Side-chain replacements in a nanobody against a Gemmiger DUF3232 protein

The target was a DUF3232 domain-containing protein from Gemmiger, possibly a single domain of it.

Target sequence: MTNIEKIKQLAGAVDTDLQEEVESVIINAGKYVAAVTTMECAALNLQNRKGEDYRSEVSRTDTARSRVHNAFIDSVNFANKLADSFGTEKIYTGGPERRDYGDFAFAIVKEIYDNRQ

Starting nanobody: QVQLVESGGGSVQAGGSLRLSCAASGNTSKIYAMGWFRQGPGKEREGVASIILFISSAYYTDSVKGRFTISQDNAKNTIYLQMNSLKPEDTAMYFCAGKEFTPGNILSVSSYAYWGRGTQVTVSS

Predicted structure:
Amino acid sequence: MTNIEKIKQLAGAVDTDLQEEVESVIINAGKYVAAVTTMECAALNLQNRKGEDYRSEVSRTDTARSRVHNAFIDSVNFANKLADSFGTEKIYTGGPERRDYGDFAFAIVKEIYDNRQ
Amino acid sequence: QVQLVESGGGSVQAGGSLRLSCAASGNTSKIYAMGWFRQGPGKEREGVASIILFISSAYYTDSVKGRFTISQDNAKNTIYLQMNSLKPEDTAMYFCAGKEFTPGNILSVSSYAYWGRGTQVTVSS
Repeated sequence: MTNIEKIKQLAGAVDTDLQEEVESVIINAGKYVAAVTTMECAALNLQNRKGEDYRSEVSRTDTARSRVHNAFIDSVNFANKLADSFGTEKIYTGGPERRDYGDFAFAIVKEIYDNRQ
Repeated sequence: QVQLVESGGGSVQAGGSLRLSCAASGNTSKIYAMGWFRQGPGKEREGVASIILFISSAYYTDSVKGRFTISQDNAKNTIYLQMNSLKPEDTAMYFCAGKEFTPGNILSVSSYAYWGRGTQVTVSS
């Protein structure tokens, strides 16, 4: 099963009041990828000699990226606890580091585009 | 194959507005992002605005922020560029481009795989 299929299987298995929490993993993955892109665009502006204002923008967008990173990690860990409680396969069994979760977010987003019709 | 067709170019006076459209067709399911790029006389092609499809997150080069708006219509596989407060410096051939989920900055020419033929925008003083 793909990562999205595992998440949707879990969403179908939990109580209806928890379904949005489980599906938020996909939404938060998208938000994380967007936040990384925002920071990368800020960094590009700094390379184009925009000065101190762009260094502040890089810092601000990196902080925002980190907050979305935390929200994604939290949603994945909560979904895994629900998987244990509802007897489904865990949605994430990768490494424990923030970077490992970031790679997982990118994998989820890639699946969105690989599996579109 | 992916086909990208731009429309909406033309001539306007400084301070005017134009709206560009780009329709994508063919194997569009692999397109992660779409964007507008421009090439002025004697200049290199540069990023103007890009959007991540579905997520709808939009990105702009600094010289157009506050004046240009990129948007999408997912149902029609179409993106738009609303260009307001146009300046003579905006005169260029404008190209629509499509990017797969690959490394590279969303505003960088080199990260885009699919290209339209371009539409001319001319802004007179």

The site was mostly helical, including the target stretches from Gly30 to Gln47 and from Phe106 to Arg116. Numbering is sequential along each chain, without an antibody scheme. All structures and binding outcomes were estimated computationally, and none was measured. Each trial was compared with its parent, the best design up to that point.

In the first trial, changing binder lysine 30 to glutamine and phenylalanine 54 to tyrosine appeared neutral for predicted binding. Lys30 in CDR1 had only grazed target Arg116, and glutamine made no steady contact. In CDR2, Tyr54 still lay against target Tyr113 but lost Ile112. The parent was kept.

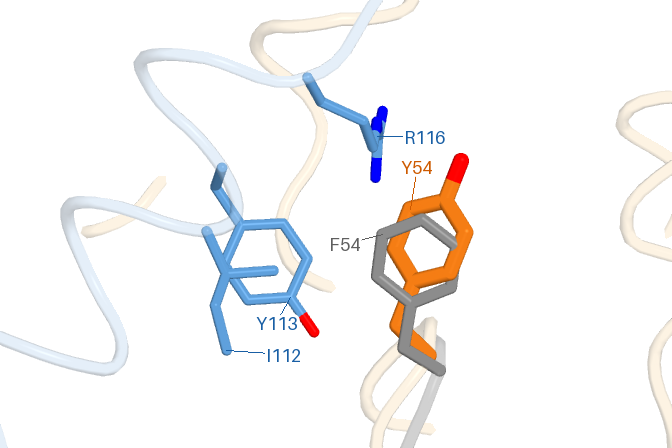
Binder phenylalanine 54 to tyrosine near target Ile112, Tyr113 and Arg116, with the old side chain gray, the new one orange and the target blue. Only one of the repeated predictions is pictured each time, with dashes for its possible hydrogen bonds; only those that persist from model to model count as bonds in the text.

Against the same parent, serine 29 to leucine with phenylalanine 101 to aspartate sharply lowered predicted affinity. Ser29 had made a backbone hydrogen bond to target Arg116, while Phe101 in CDR3 had rested on target Phe106, Val109 and Lys110. The variant could not be docked reliably. A carboxylate probably suited that largely nonpolar patch poorly, although the replacements were not separated.

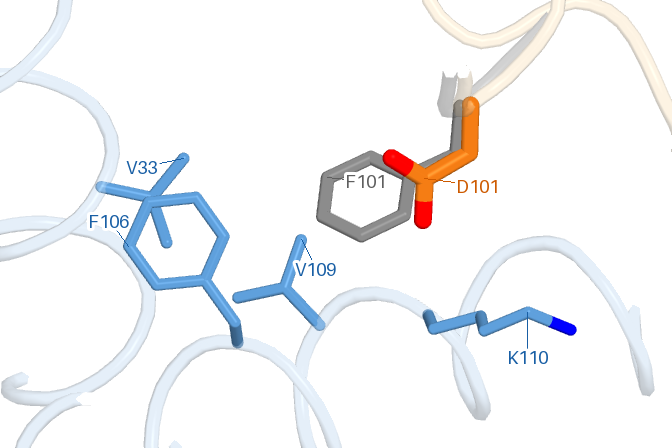
Phenylalanine 101 to aspartate, overlaid on the parent's pose, with target Phe106, Val109 and Lys110.

Tyrosine 59 to aspartate with phenylalanine 101 to leucine was predicted to be far worse. Tyr59 in CDR2 had hydrogen-bonded to the backbone of target Ala34 and covered Thr37, Thr38 and Cys41. With both rings removed, no convincing complex emerged, and either replacement could have been responsible.

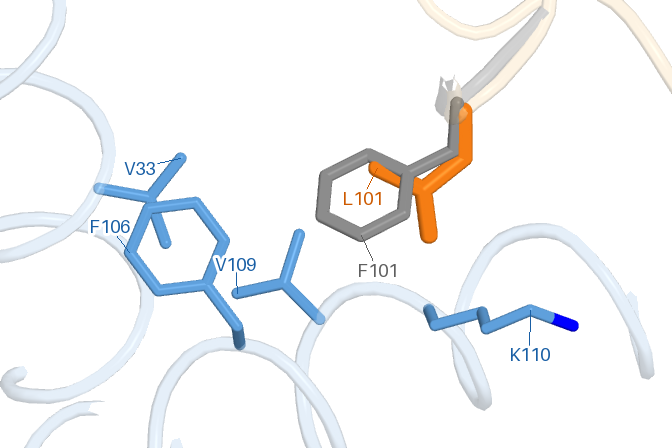
Phenylalanine 101 to leucine, overlaid on the parent's pose, with target Phe106, Val109 and Lys110.

Tyrosine 59 to arginine, made alone, was computed to be strongly affinity-reducing. The binder's placement became uncertain. A long, charged side chain may have been hard to accommodate against the small, uncharged target residues that tyrosine had covered.

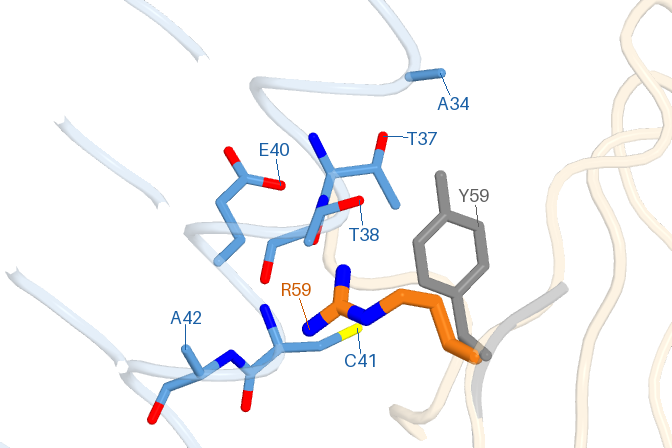
Tyrosine 59 to arginine, overlaid on the parent's pose, with target Ala34, Thr37, Thr38 and Cys41.

Following leucine 107 to glycine, the complex showed severely impaired predicted binding. Leu107 in CDR3 had rested on target Cys41, and the variant found no dependable orientation. Glycine removes the side chain and loosens the backbone, so lost packing and a more flexible loop were both plausible causes.

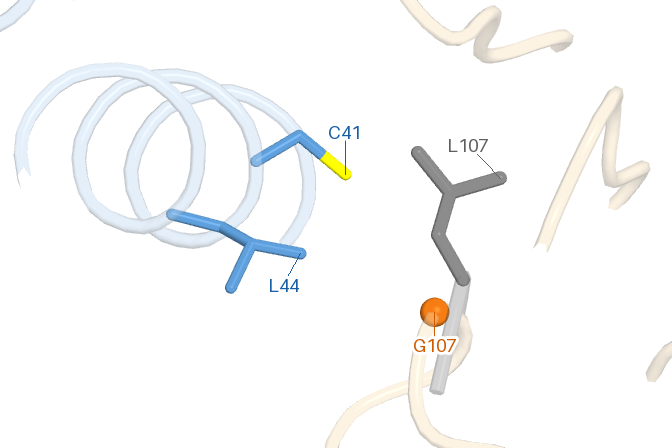
Leucine 107 to glycine, overlaid on the parent's pose, with target Cys41 and Leu44.

Isoleucine 31 to phenylalanine appeared to boost predicted binding, and this design became the parent. Both residues made a backbone hydrogen bond to target Arg116, so the direct contact did not explain the gain. Neighboring Lys30 acquired a backbone hydrogen bond to target Tyr113, suggesting that the ring repositioned CDR1. Meanwhile, binder Asp62 lost target Tyr54, and Phe101 lost target Phe106.

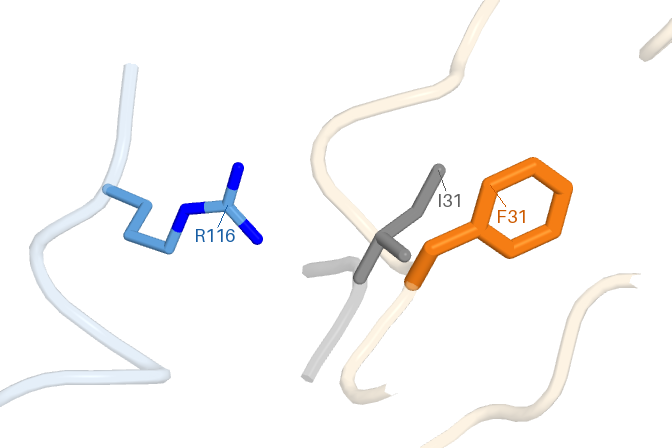
Isoleucine 31 to phenylalanine beside target Arg116.

Relative to this new parent, asparagine 105 to histidine greatly lowered predicted affinity. Asn105 in CDR3 had hydrogen-bonded to the backbone of target Glu40 and leaned on Leu44. The variant had no credible docking, perhaps because the bulkier ring could not reproduce the amide's bonding geometry.

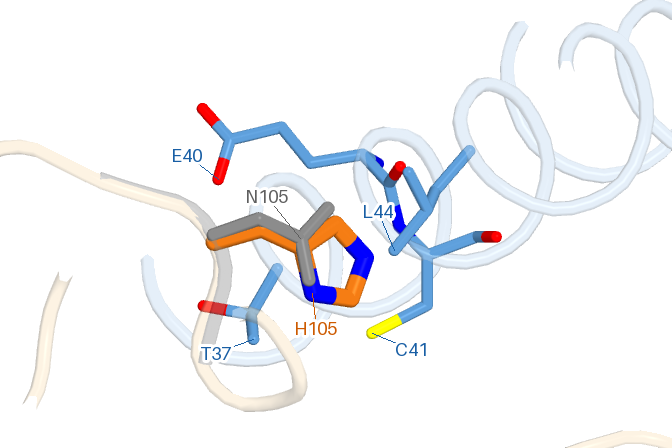
Asparagine 105 to histidine, overlaid on the parent's pose, with target Glu40 and Leu44.

Phenylalanine 101 to leucine, now alone, was predicted to be much worse. In this parent the ring lay against target Lys110 and Tyr113, whereas leucine gave no trustworthy arrangement. Since leucine is also hydrophobic, the size or flat face of the ring probably mattered.

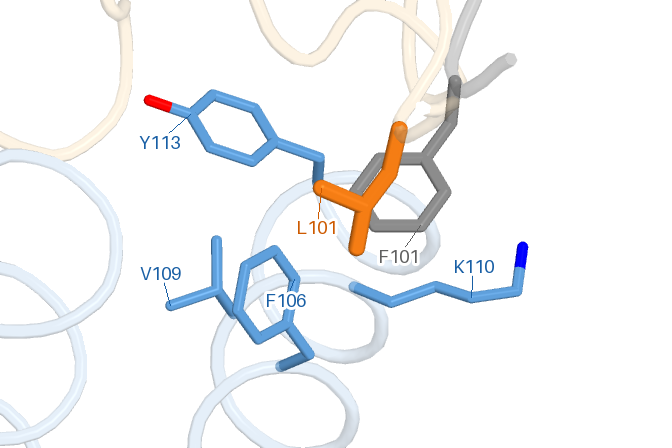
Phenylalanine 101 to leucine with target Lys110 and Tyr113.

Phenylalanine 31 to isoleucine with serine 108 to alanine was computed to be affinity-reducing. Position 31 kept its backbone bond to target Arg116, and binder Thr28 and Ser29 gained similar bonds, but Lys30 lost its bond to target Tyr113. Ala108 gave up only a glancing contact with target Leu44. The result agreed with the earlier preference for Phe31, though alanine may have contributed.

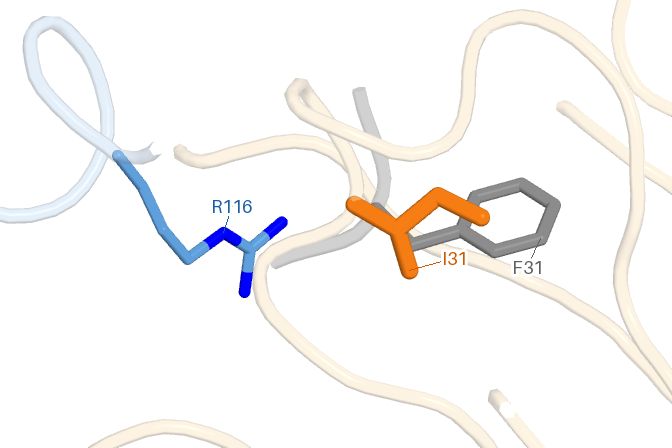
Phenylalanine 31 to isoleucine beside target Arg116.

After phenylalanine 101 to isoleucine, modelled binding was badly impaired. No reliable complex formed. Like leucine, this branched aliphatic residue apparently could not substitute for a ring against target Lys110 and Tyr113.

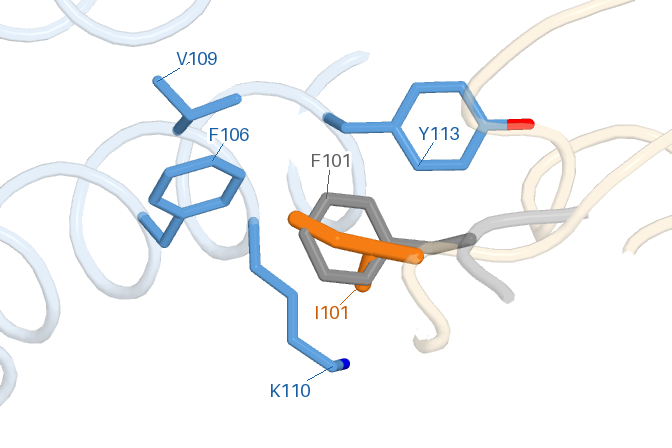
Phenylalanine 101 to isoleucine with target Lys110 and Tyr113.

Lysine 30 to leucine with phenylalanine 101 to serine appeared to compromise predicted binding severely. Leu30 lost the backbone bond to target Tyr113 and merely brushed it, while Ser101 scarcely reached target Lys110. Both replacements weakened contact with the same helix, so the cost could not be divided between them.

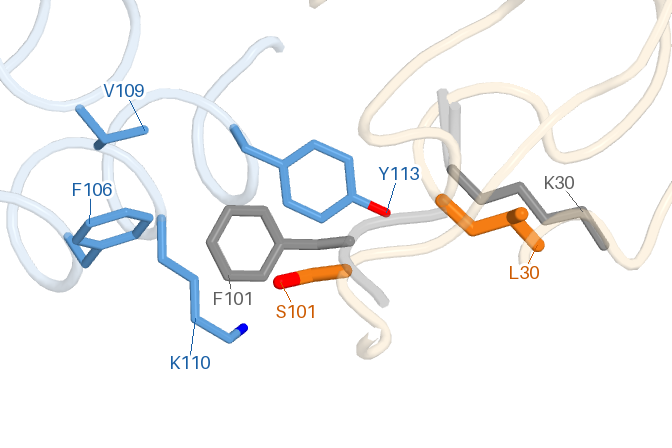
Phenylalanine 101 to serine and lysine 30 to leucine, with target Lys110 and Tyr113.

Compared with the parent, phenylalanine 101 to tryptophan with serine 108 to arginine raised predicted affinity, and both were carried forward. Trp101 kept target Lys110 and Tyr113, extended over Phe106 and Val109, and added a backbone hydrogen bond to Tyr113. Arg108, like serine, only skimmed target Leu44. The broad indole seemed the likelier source of the gain, but this pair alone could not establish that.

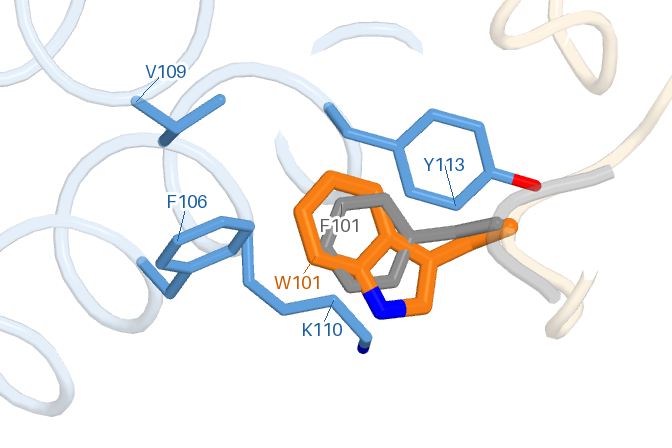
Phenylalanine 101 to tryptophan with target Phe106, Val109, Lys110 and Tyr113.

Phenylalanine 54 to valine was predicted to be better and gave the next parent. The ring had by now contacted target Val109, Ile112, Tyr113 and Arg116, of which valine kept only Tyr113 and Arg116. Adjacent Ile55 gained target Val33, while Ser29 lost a backbone bond to target Gln117. The smaller residue may have let CDR2 settle more comfortably, showing that more contacts need not mean a better fit.

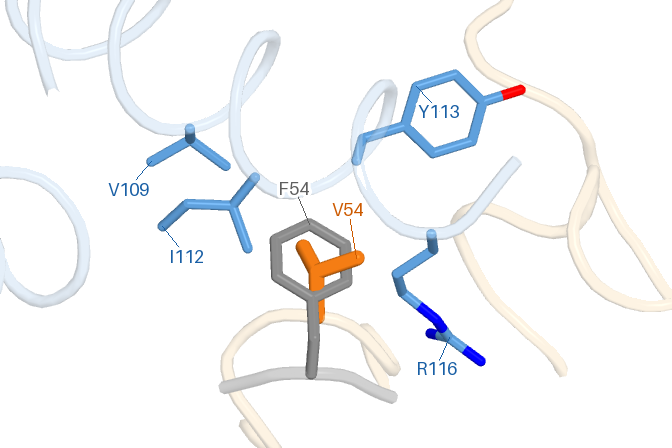
Phenylalanine 54 to valine with target Val109, Ile112, Tyr113 and Arg116.

Tyrosine 59 to serine was computed to be affinity-neutral, and tyrosine was retained. Serine lost the bond to target Ala34 and kept only the contact with Cys41. Binder neighbors may have compensated: Ser57 met target Ala34, Thr61 hydrogen-bonded to target Asn45, and Asp62 lay against target Tyr54. Arginine's earlier failure therefore probably reflected its own charge or shape more than the missing ring.

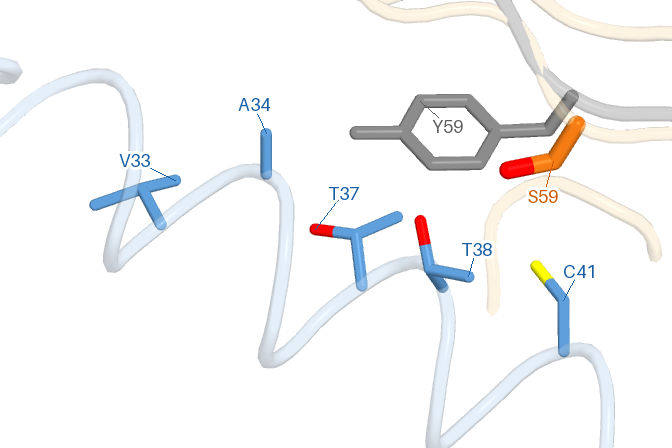
Tyrosine 59 to serine with target Ala34, Thr37, Thr38 and Cys41.

Following tryptophan 101 to glutamate, modelled binding fell steeply. Glutamate held none of the indole's contacts, not even with the oppositely charged target Lys110. Binder Tyr32 also lost target Tyr113, and Ile55 lost target Val33. The patch apparently needed nonpolar coverage more than a complementary charge.

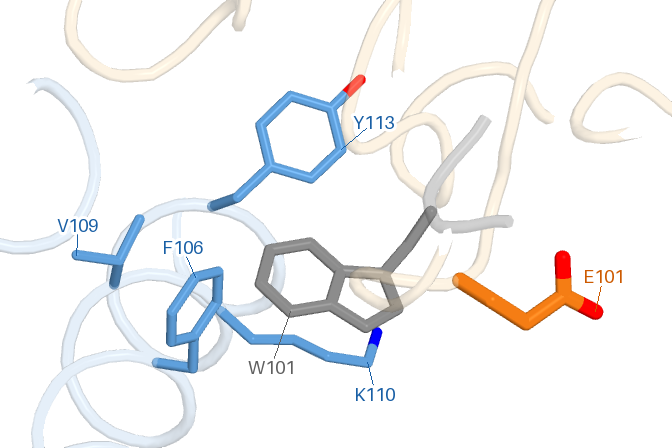
Tryptophan 101 to glutamate with target Phe106, Val109, Lys110 and Tyr113.

Lysine 30 to asparagine with leucine 53 to tryptophan appeared to weaken predicted binding. Asn30 preserved the backbone bond to target Tyr113 and added a hydrogen bond to Gln117. Trp53 pressed against target Arg116, which leucine had hardly reached. These added contacts did not explain the decline, and neither replacement was isolated.

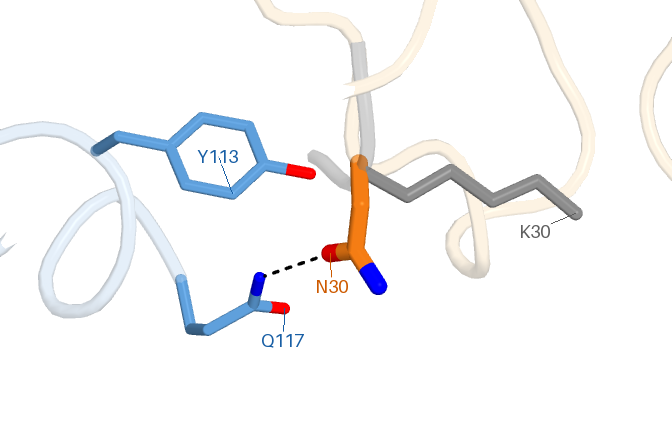
Lysine 30 to asparagine with target Tyr113 and Gln117.

Arginine 108 to serine kept predicted affinity at about the parent's level, so the parent stood. Arginine had brushed target Leu44 and Gln47, and serine brushed only Leu44. This reversal supported crediting the earlier paired gain to Trp101.

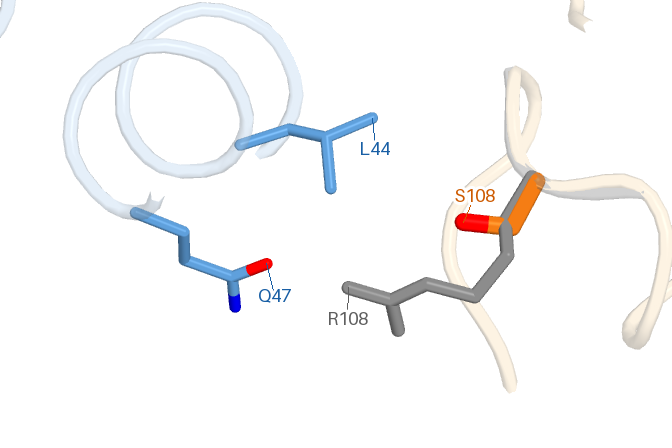
Arginine 108 to serine with target Leu44 and Gln47.

The best design overall carried Phe31, Val54, Trp101 and Arg108. It had a confidently modelled interface and was predicted to bind far better than the starting nanobody.

Final sequence: QVQLVESGGGSVQAGGSLRLSCAASGNTSKFYAMGWFRQGPGKEREGVASIILVISSAYYTDSVKGRFTISQDNAKNTIYLQMNSLKPEDTAMYFCAGKEWTPGNILRVSSYAYWGRGTQVTVSS

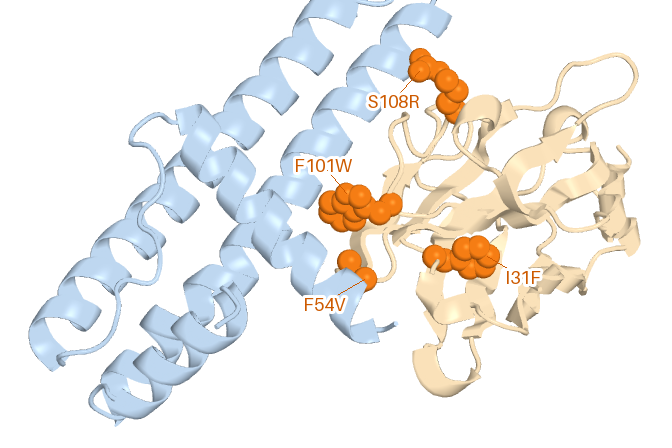
The whole final complex, with the target pale blue, the binder pale orange and side chains that differ from the start as orange spheres.

For this target, the predictions favored a large aromatic residue at binder position 101, with tryptophan covering target Phe106, Val109, Lys110 and Tyr113. Aliphatic, small or acidic residues there appeared only in designs that fared far worse. Target Tyr113 also engaged binder Lys30, Tyr32 and Val54. Compact valine was preferred to phenylalanine at position 54, while phenylalanine was preferred to isoleucine at 31, probably through an indirect effect.

Across the site, the predictions favored keeping the amide of Asn105 at the backbone of target Glu40 and the hydrophobic Leu107 on target Cys41, avoiding histidine and glycine respectively. Binder Ile52 and Ile106 on target Thr37, and Asp62 in a salt bridge with target Arg49, also contributed contacts but were never varied. Position 59 accepted uncharged tyrosine or serine and disfavored arginine, whereas peripheral position 108 accepted either serine or arginine.